Scientist: What surface does this binder cover?

Colleague: A largely helical face of a 3-hydroxyacyl-CoA dehydrogenase C-terminal domain-containing protein from Rotaria, with hydrophobic patches bordered by charged side chains. All structures and binding effects here are computational predictions that experiments would have to confirm.

Scientist: The target sequence is MFNATENLTFISHQTTMENIQWRTGLRFLNEAARCLEEQIITSPTDGDIGAVFGLGFPPMKGGPFRFIDTYGVSNIVDLMNKHRNTYDERFAPTQLLVDMAKDNKKFYS

The starting design, a 66-residue minibinder, is QNFINRLFERAKSFFKDIRESFSPEVQELIDKAAEKSDAAEFLLFYLAFAGDEEEFVEKLKEFLEQ

Predicted starting complex, target first:
Amino acid sequence: MFNATENLTFISHQTTMENIQWRTGLRFLNEAARCLEEQIITSPTDGDIGAVFGLGFPPMKGGPFRFIDTYGVSNIVDLMNKHRNTYDERFAPTQLLVDMAKDNKKFYS
Amino acid sequence: QNFINRLFERAKSFFKDIRESFSPEVQELIDKAAEKSDAAEFLLFYLAFAGDEEEFVEKLKEFLEQ
């Protein structure tokens, strides 16, 4: 029986490129969140500016923290958990993101 | 600098995983691009994140013709 809420179901419906994009993108977003949690950057704005101008993050996405807010922090955490369950612990979401998801928080108001 | 370096190192760690997700024909293009520039690994990450496979292959070919 097919169920869109199952981890394997979501991943199995991705095209090859979508799968690559999520496997790399989620880890990139997670690392950005970790840098904020560890205070390597002091604000979401500094992180988004740095990623766009320093690394070439797609500017139409607004940077990693803006992207997470637009997509939804809890949706991102859910995707990270789905990938963790399918692949391994490298996809485990940062505690900052987990806590924000529980509290329905965003990086920008 | 630490944030940018940290993210750049993370992107470089994806190179093998990205490469192995493509057909052998595309893998050859990726390998040629990586021989040409260390920045190719970051370009691969950026393009994989921002586009579809057809756009990605076209950008690889354009890069190799420079």
């Amino acid at each position: 029986m097919f169920n869109a809420t199952e981890n394997l179901t979501f991943i199995s419906h991705q095209t090859t490129m979508e799968n690559i994009q999520w496997r790399t993108g989620l880890r990139f977003l997670n690392e950005a969140a970790r840098c904020l949690e560890e205070q390597i950057i002091t604000s979401p704005t500094d992180g988004d500016i740095g990623a766009v101008f320093g690394l070439g993050f797609p500017p139409m996405k607004g940077g990693p923290f803006r992207f997470i807010d637009t997509y939804g922090v809890s949706n991102i955490v859910d995707l990270m958990n789905k990938h963790r369950n399918t692949y391994d612990e490298r996809f485990a979401p940062t505690q900052l993101l987990v806590d924000m998801a529980k509290d329905n928080k965003k990086f920008y108001s | 600098q630490n944030f940018i370096n940290r993210l750049f190192e993370r992107a470089k760690s994806f190179f093998k995983d990205i490469r192995e997700s493509f057909s052998p024909e595309v893998q050859e293009l990726i390998d040629k691009a990586a021989e040409k520039s260390d920045a190719a690994e970051f370009l691969l990450f950026y393009l994989a994140f921002a586009g579809d496979e057809e756009e990605f292959v076209e950008k690889l070919k354009e890069f190799l013709e420079q």

What does F14→I do in the binder's first helix?

Colleague: It is predicted to bind much better. F14 lies against target T24 and R27; isoleucine keeps both and also reaches F28. Binder S13 gains a hydrogen bond to target R27. A compact, branched side chain probably fits here better than a ring. This variant becomes the parent, the design that further changes build on.

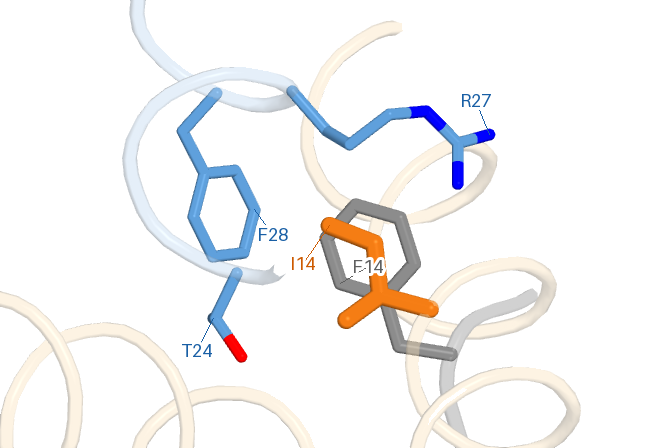
F14→I beside target T24, R27 and F28, with the old side chain gray, the new one orange and target residues blue. These views use one predicted model apiece and draw its polar contacts as dashes; only those that persist from model to model count as bonds in the text.

Scientist: What about I14→W/V57→M?

Colleague: The modelled interaction gets weaker. Tryptophan gives up target T24 and touches E31 instead, while position 57, in the fourth helix, meets target F10 either way. The bulky ring may fit poorly, but the two changes aren't separated. The parent stays.

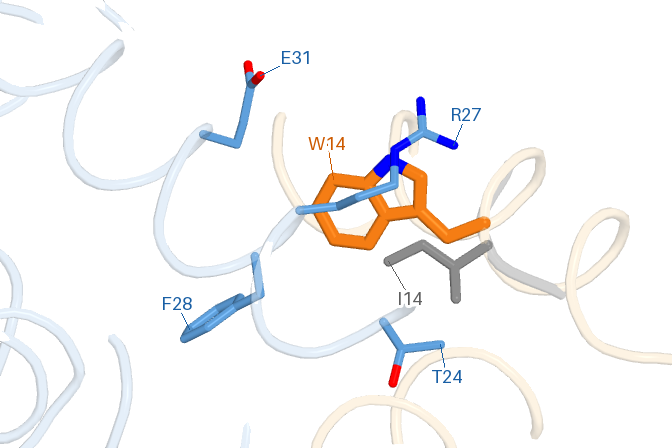
I14→W with target T24, R27, F28 and E31.

Scientist: And R10→A/I14→V, both in the first helix?

Colleague: The calculation disfavors that pair, so it is dropped. Alanine cannot keep R10's salt bridge to target E31, and valine loses target T24 and F28, though it picks up F91. Either loss could be responsible.

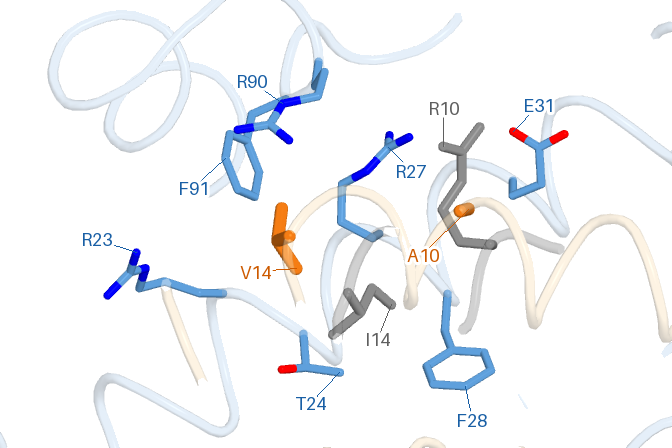
R10→A/I14→V with target R23, T24, R27, F28, E31, R90 and F91.

Scientist: How does L7→F/R10→N fare?

Colleague: It is predicted to weaken binding, and we keep the parent. In the first helix, L7 rests on target E31 and L55. Phenylalanine adds F28 and A32, but binder F3 and I4 lose contacts, so the ring may displace its neighbors. Asparagine also gives up the salt bridge to target E31.

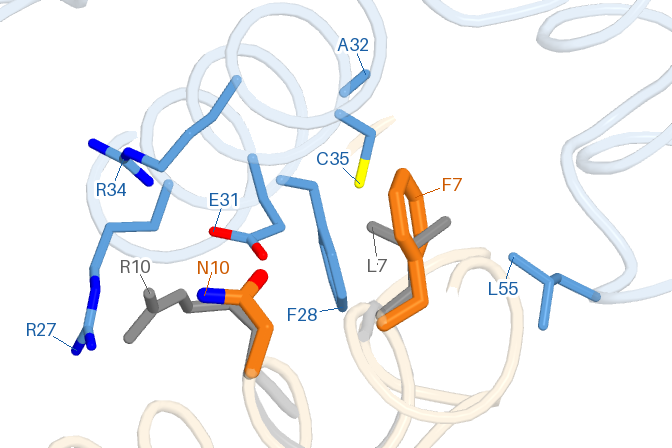
L7→F/R10→N with target R27, F28, E31, A32, R34, C35 and L55.

Scientist: What happens with F3→Y/L7→F/F49→M/G51→M?

Colleague: That is predicted to destabilize the complex greatly, and the binder shifts position. F7 spreads across more of the target, but Y3 loses target A32, C35 and G47. In the third helix, M49 leaves the hydrophobic patch around target F28, L29 and F67. In the following loop, M51 lacks glycine's backbone hydrogen bond to target Q21. No single change can be blamed, and none is kept.

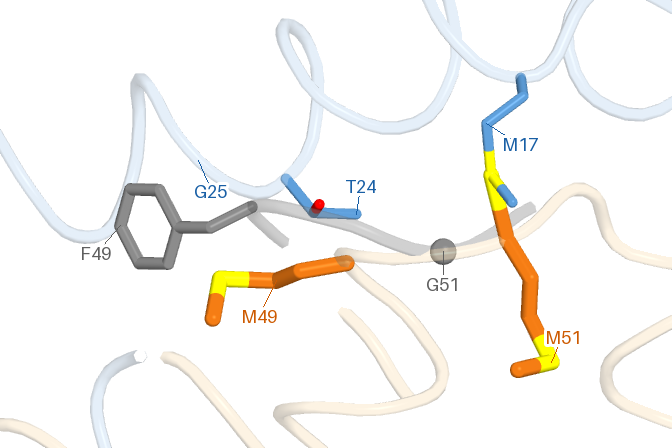
F49→M/G51→M near target M17, T24 and G25, with the old binder laid onto the new pose.

Scientist: And R6→M alone?

Colleague: It is predicted to bind far worse, so arginine stays. From the first helix, R6 forms salt bridges with target E31 and E38 and lies against C35 and I40. Methionine preserves the latter two contacts but has no charge, which suggests the salt bridges matter most.

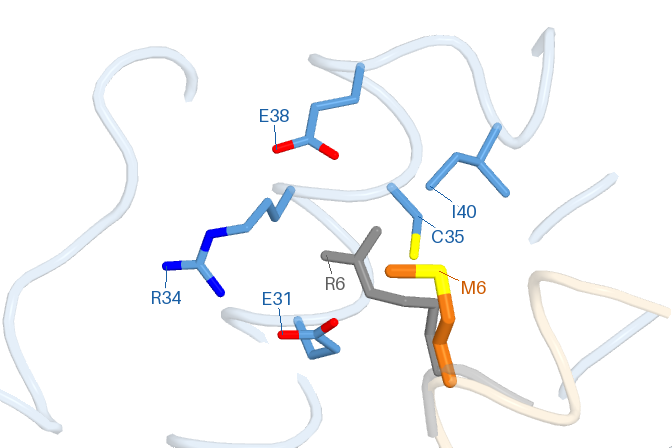
R6→M with target E31, R34, C35, E38 and I40.

Scientist: What about F42→L/Y46→F/A50→F/D52→N, in and just after the third helix?

Colleague: The modelled interaction gets stronger, and this becomes the parent. Y46 has no stable contact, whereas F46 settles against target F28, L55, G56, F57 and P58. A50 reaches only target P58; F50 adds F57, K61 and F67. L42 still meets target L55, and N52, like the aspartate, only grazes M17. Covering this hydrophobic patch plausibly explains the gain, though no change is isolated.

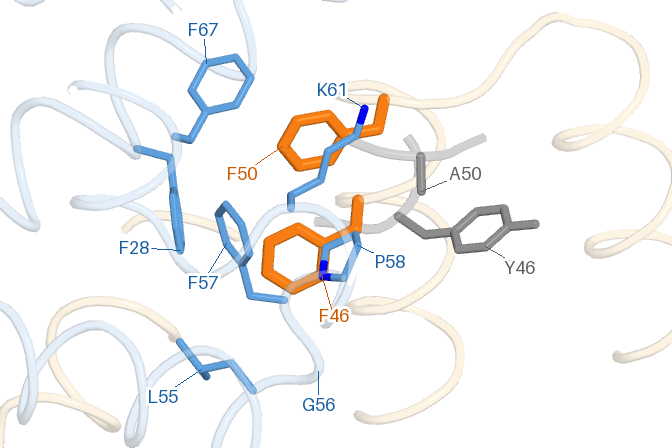
A50→F/Y46→F with target F28, L55, G56, F57, P58, K61 and F67.

Scientist: What does R6→E do?

Colleague: The calculation strongly disfavors it, so it is discarded. Both salt bridges vanish, and glutamate hardly reaches target C35 and I40. Its negative charge is also likely unwelcome near target E31 and E38. Together with the methionine result, this points to a need for positive charge.

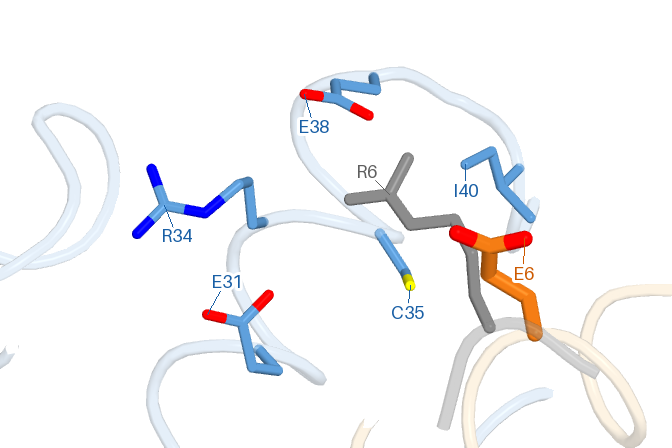
R6→E with target E31, R34, C35, E38 and I40.

Scientist: And R10→N by itself?

Colleague: Predicted binding is essentially unchanged, and the parent stands. Asparagine still touches target E31 without the salt bridge. R10 also sits near the positive target R27 and R34, so attraction and repulsion may roughly cancel. That casts suspicion on L7→F in the earlier pair, although the parent was different.

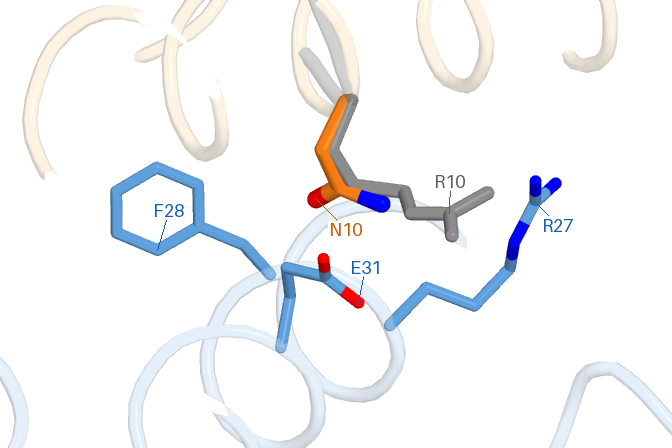
R10→N with target R27, F28 and E31.

Scientist: How about R6→V/F49→R/G51→V/F56→V?

Colleague: This variant is predicted to bind much worse and is set aside. It has no reliable modelled placement, so its contacts are unknown. It removes R6's salt bridges, puts a charge where F49 meets target L29 and F67, replaces the glycine bonded to target Q21, and shrinks the fourth-helix ring touching target F10. Losing R6 might be enough alone.

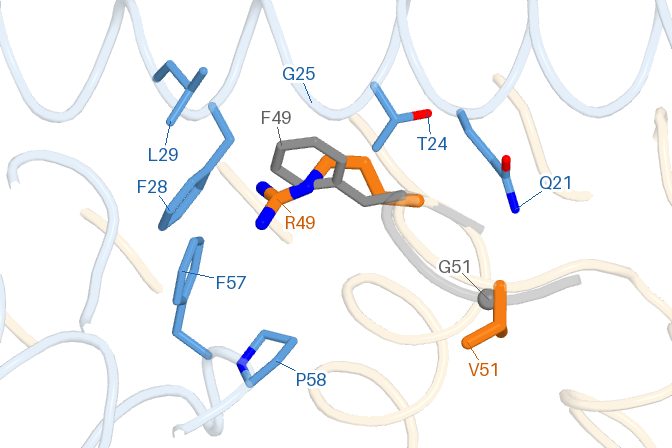
F49→R/G51→V with target Q21, T24, G25, F28, L29, F57 and P58.

Scientist: And L7→E/I14→Q/I18→M/E25→D?

Colleague: Those changes are predicted to weaken binding sharply, and none carries forward. Here too, the binder's position is uncertain. In the parent, L7 and I14 both cover target F28, so making them polar probably costs hydrophobic packing. The effects at I18, beside target R23, and second-helix E25, beside target L8, can't be separated out.

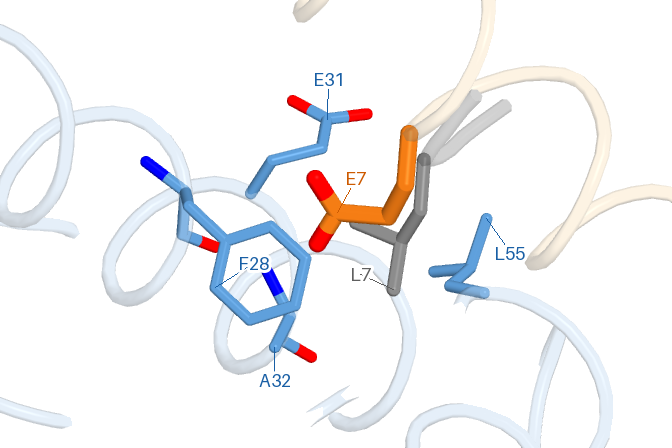
L7→E with target F28, E31, A32 and L55.

Scientist: What comes of I18→V/L43→E?

Colleague: The pair is predicted to stabilize the complex and becomes the parent. In the first helix, valine touches target R23 just as isoleucine does. Position 43, in the third helix, has no lasting target contact before or after. Binder F3 gains target G50, but the contacts don't really explain the improvement.

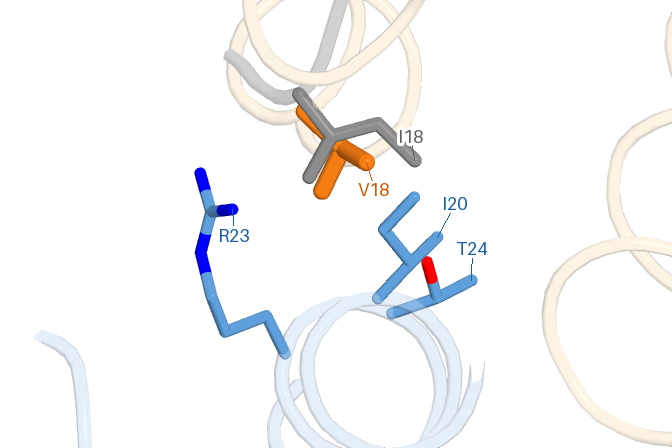
I18→V with target I20, R23 and T24.

Scientist: What about F3→L/V18→S/E25→R/E53→Y?

Colleague: The modelled interaction gets much weaker, so the parent remains. Leucine keeps target C35 and I41 but loses G47 and G50, glycines whose lack of side chains lets a ring lie close. New polar contacts don't rescue the variant: S18 hydrogen-bonds to target T24, R25 pairs with target E6, and fourth-helix Y53 bonds to the target's L8 backbone. Losing the ring is one plausible cause.

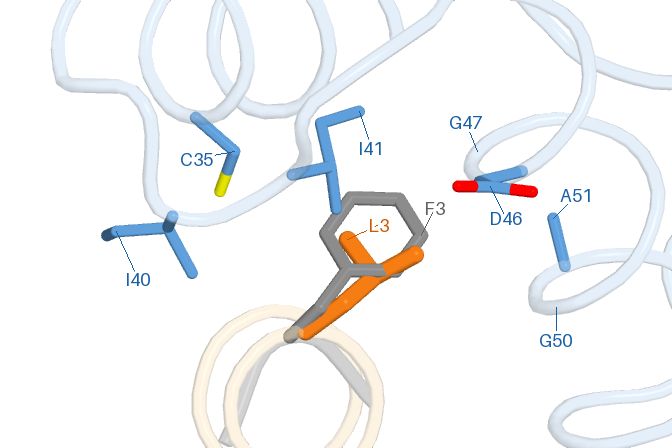
F3→L with target C35, I40, I41, D46, G47, G50 and A51.

Scientist: And F45→L/F46→A, in the third helix?

Colleague: They are predicted to destabilize the complex severely and are not kept. L45 loses the hold that F45 has on target T24 and F28. A46 only brushes target L55 and G56, abandoning F28, F57 and P58. The smaller side chains apparently leave this hydrophobic surface poorly covered.

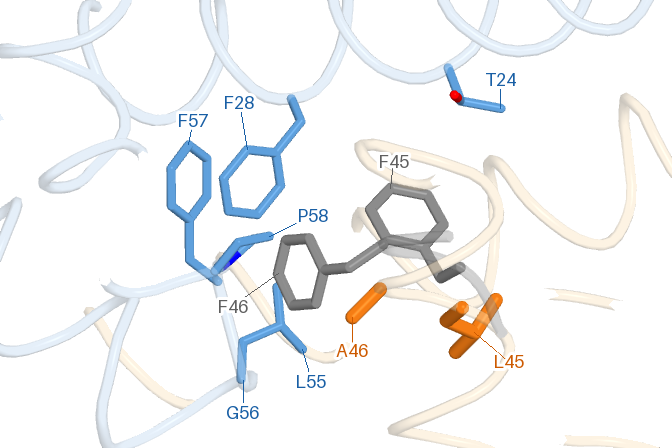
F46→A/F45→L with target T24, F28, L55, G56, F57 and P58.

Scientist: How does Q1→M/F45→M turn out?

Colleague: It is predicted to bind worse, leaving the parent in place. At the binder's tip, M1 just skims target I40, where glutamine has no steady partner. M45, like leucine, fails to hold target T24 and F28, suggesting that position needs the ring's shape as well as hydrophobicity.

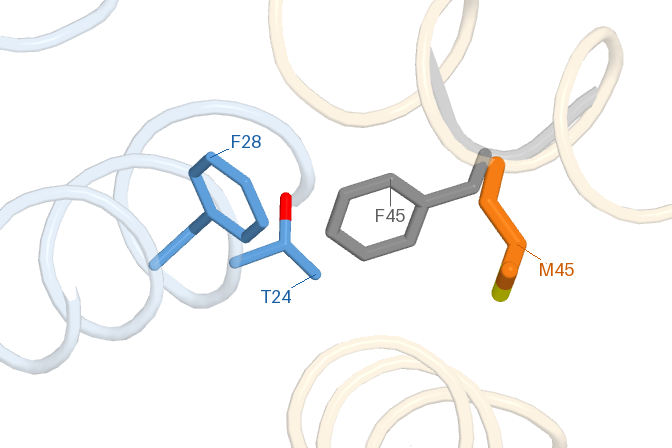
F45→M with target T24 and F28.

Scientist: And R10→A/F49→M?

Colleague: The calculation rates it about level with the parent, which stays. Alanine loses both the salt bridge to target E31 and the like-charge neighbor R27. Methionine keeps target G25 and L29, trading T24 and F67 for F28 and F57. Both positions seem tolerant here, so I14→V looks the likelier cost in the earlier R10→A pair.

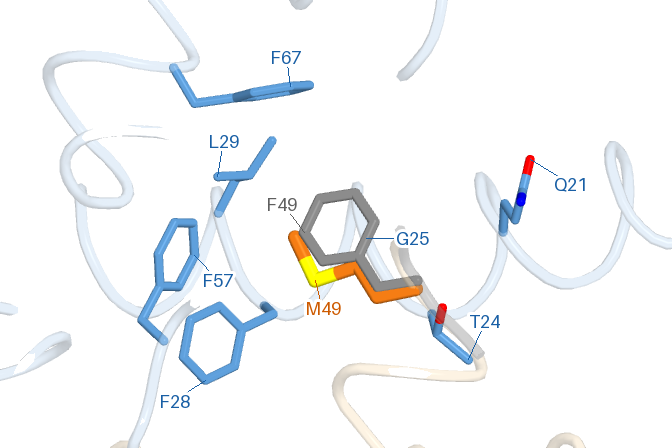
F49→M with target Q21, T24, G25, F28, L29, F57 and F67.

Scientist: Which design is best overall?

Colleague: The one carrying F14→I/I18→V/F42→L/L43→E/Y46→F/A50→F/D52→N. It is predicted to bind far better than the start, with a confidently modelled interface.

Its sequence is QNFINRLFERAKSIFKDVRESFSPEVQELIDKAAEKSDAAELELFFLAFFGNEEEFVEKLKEFLEQ

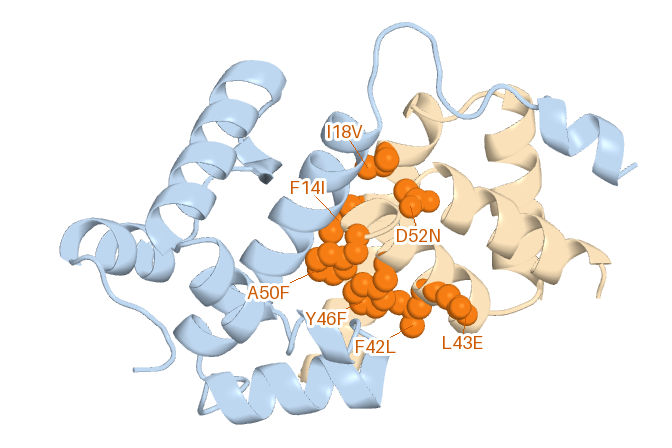
The final complex, with the target pale blue, the binder pale orange and side chains that differ from the start as orange spheres.

Scientist: So what does this target want from a binder?

Colleague: The predictions favor arginine at binder position 6, pairing with target E31 and E38, and medium-sized aliphatic side chains at 7 and 14, around target F28. They favor phenylalanine at 3, against target G47 and G50, and at 45, 46 and 50, across the patch formed by target F28, L55, F57, P58 and F67. Much of that evidence comes from combined changes. Binder position 10 can do without its charge, and 49 appears to accept methionine.

The clearest thing to avoid is a neutral or acidic residue at 6. More tentatively, the predictions argue against rings or polar side chains at 7 and 14, replacing the phenylalanines at 3, 45 and 46, and adding a side chain at G51.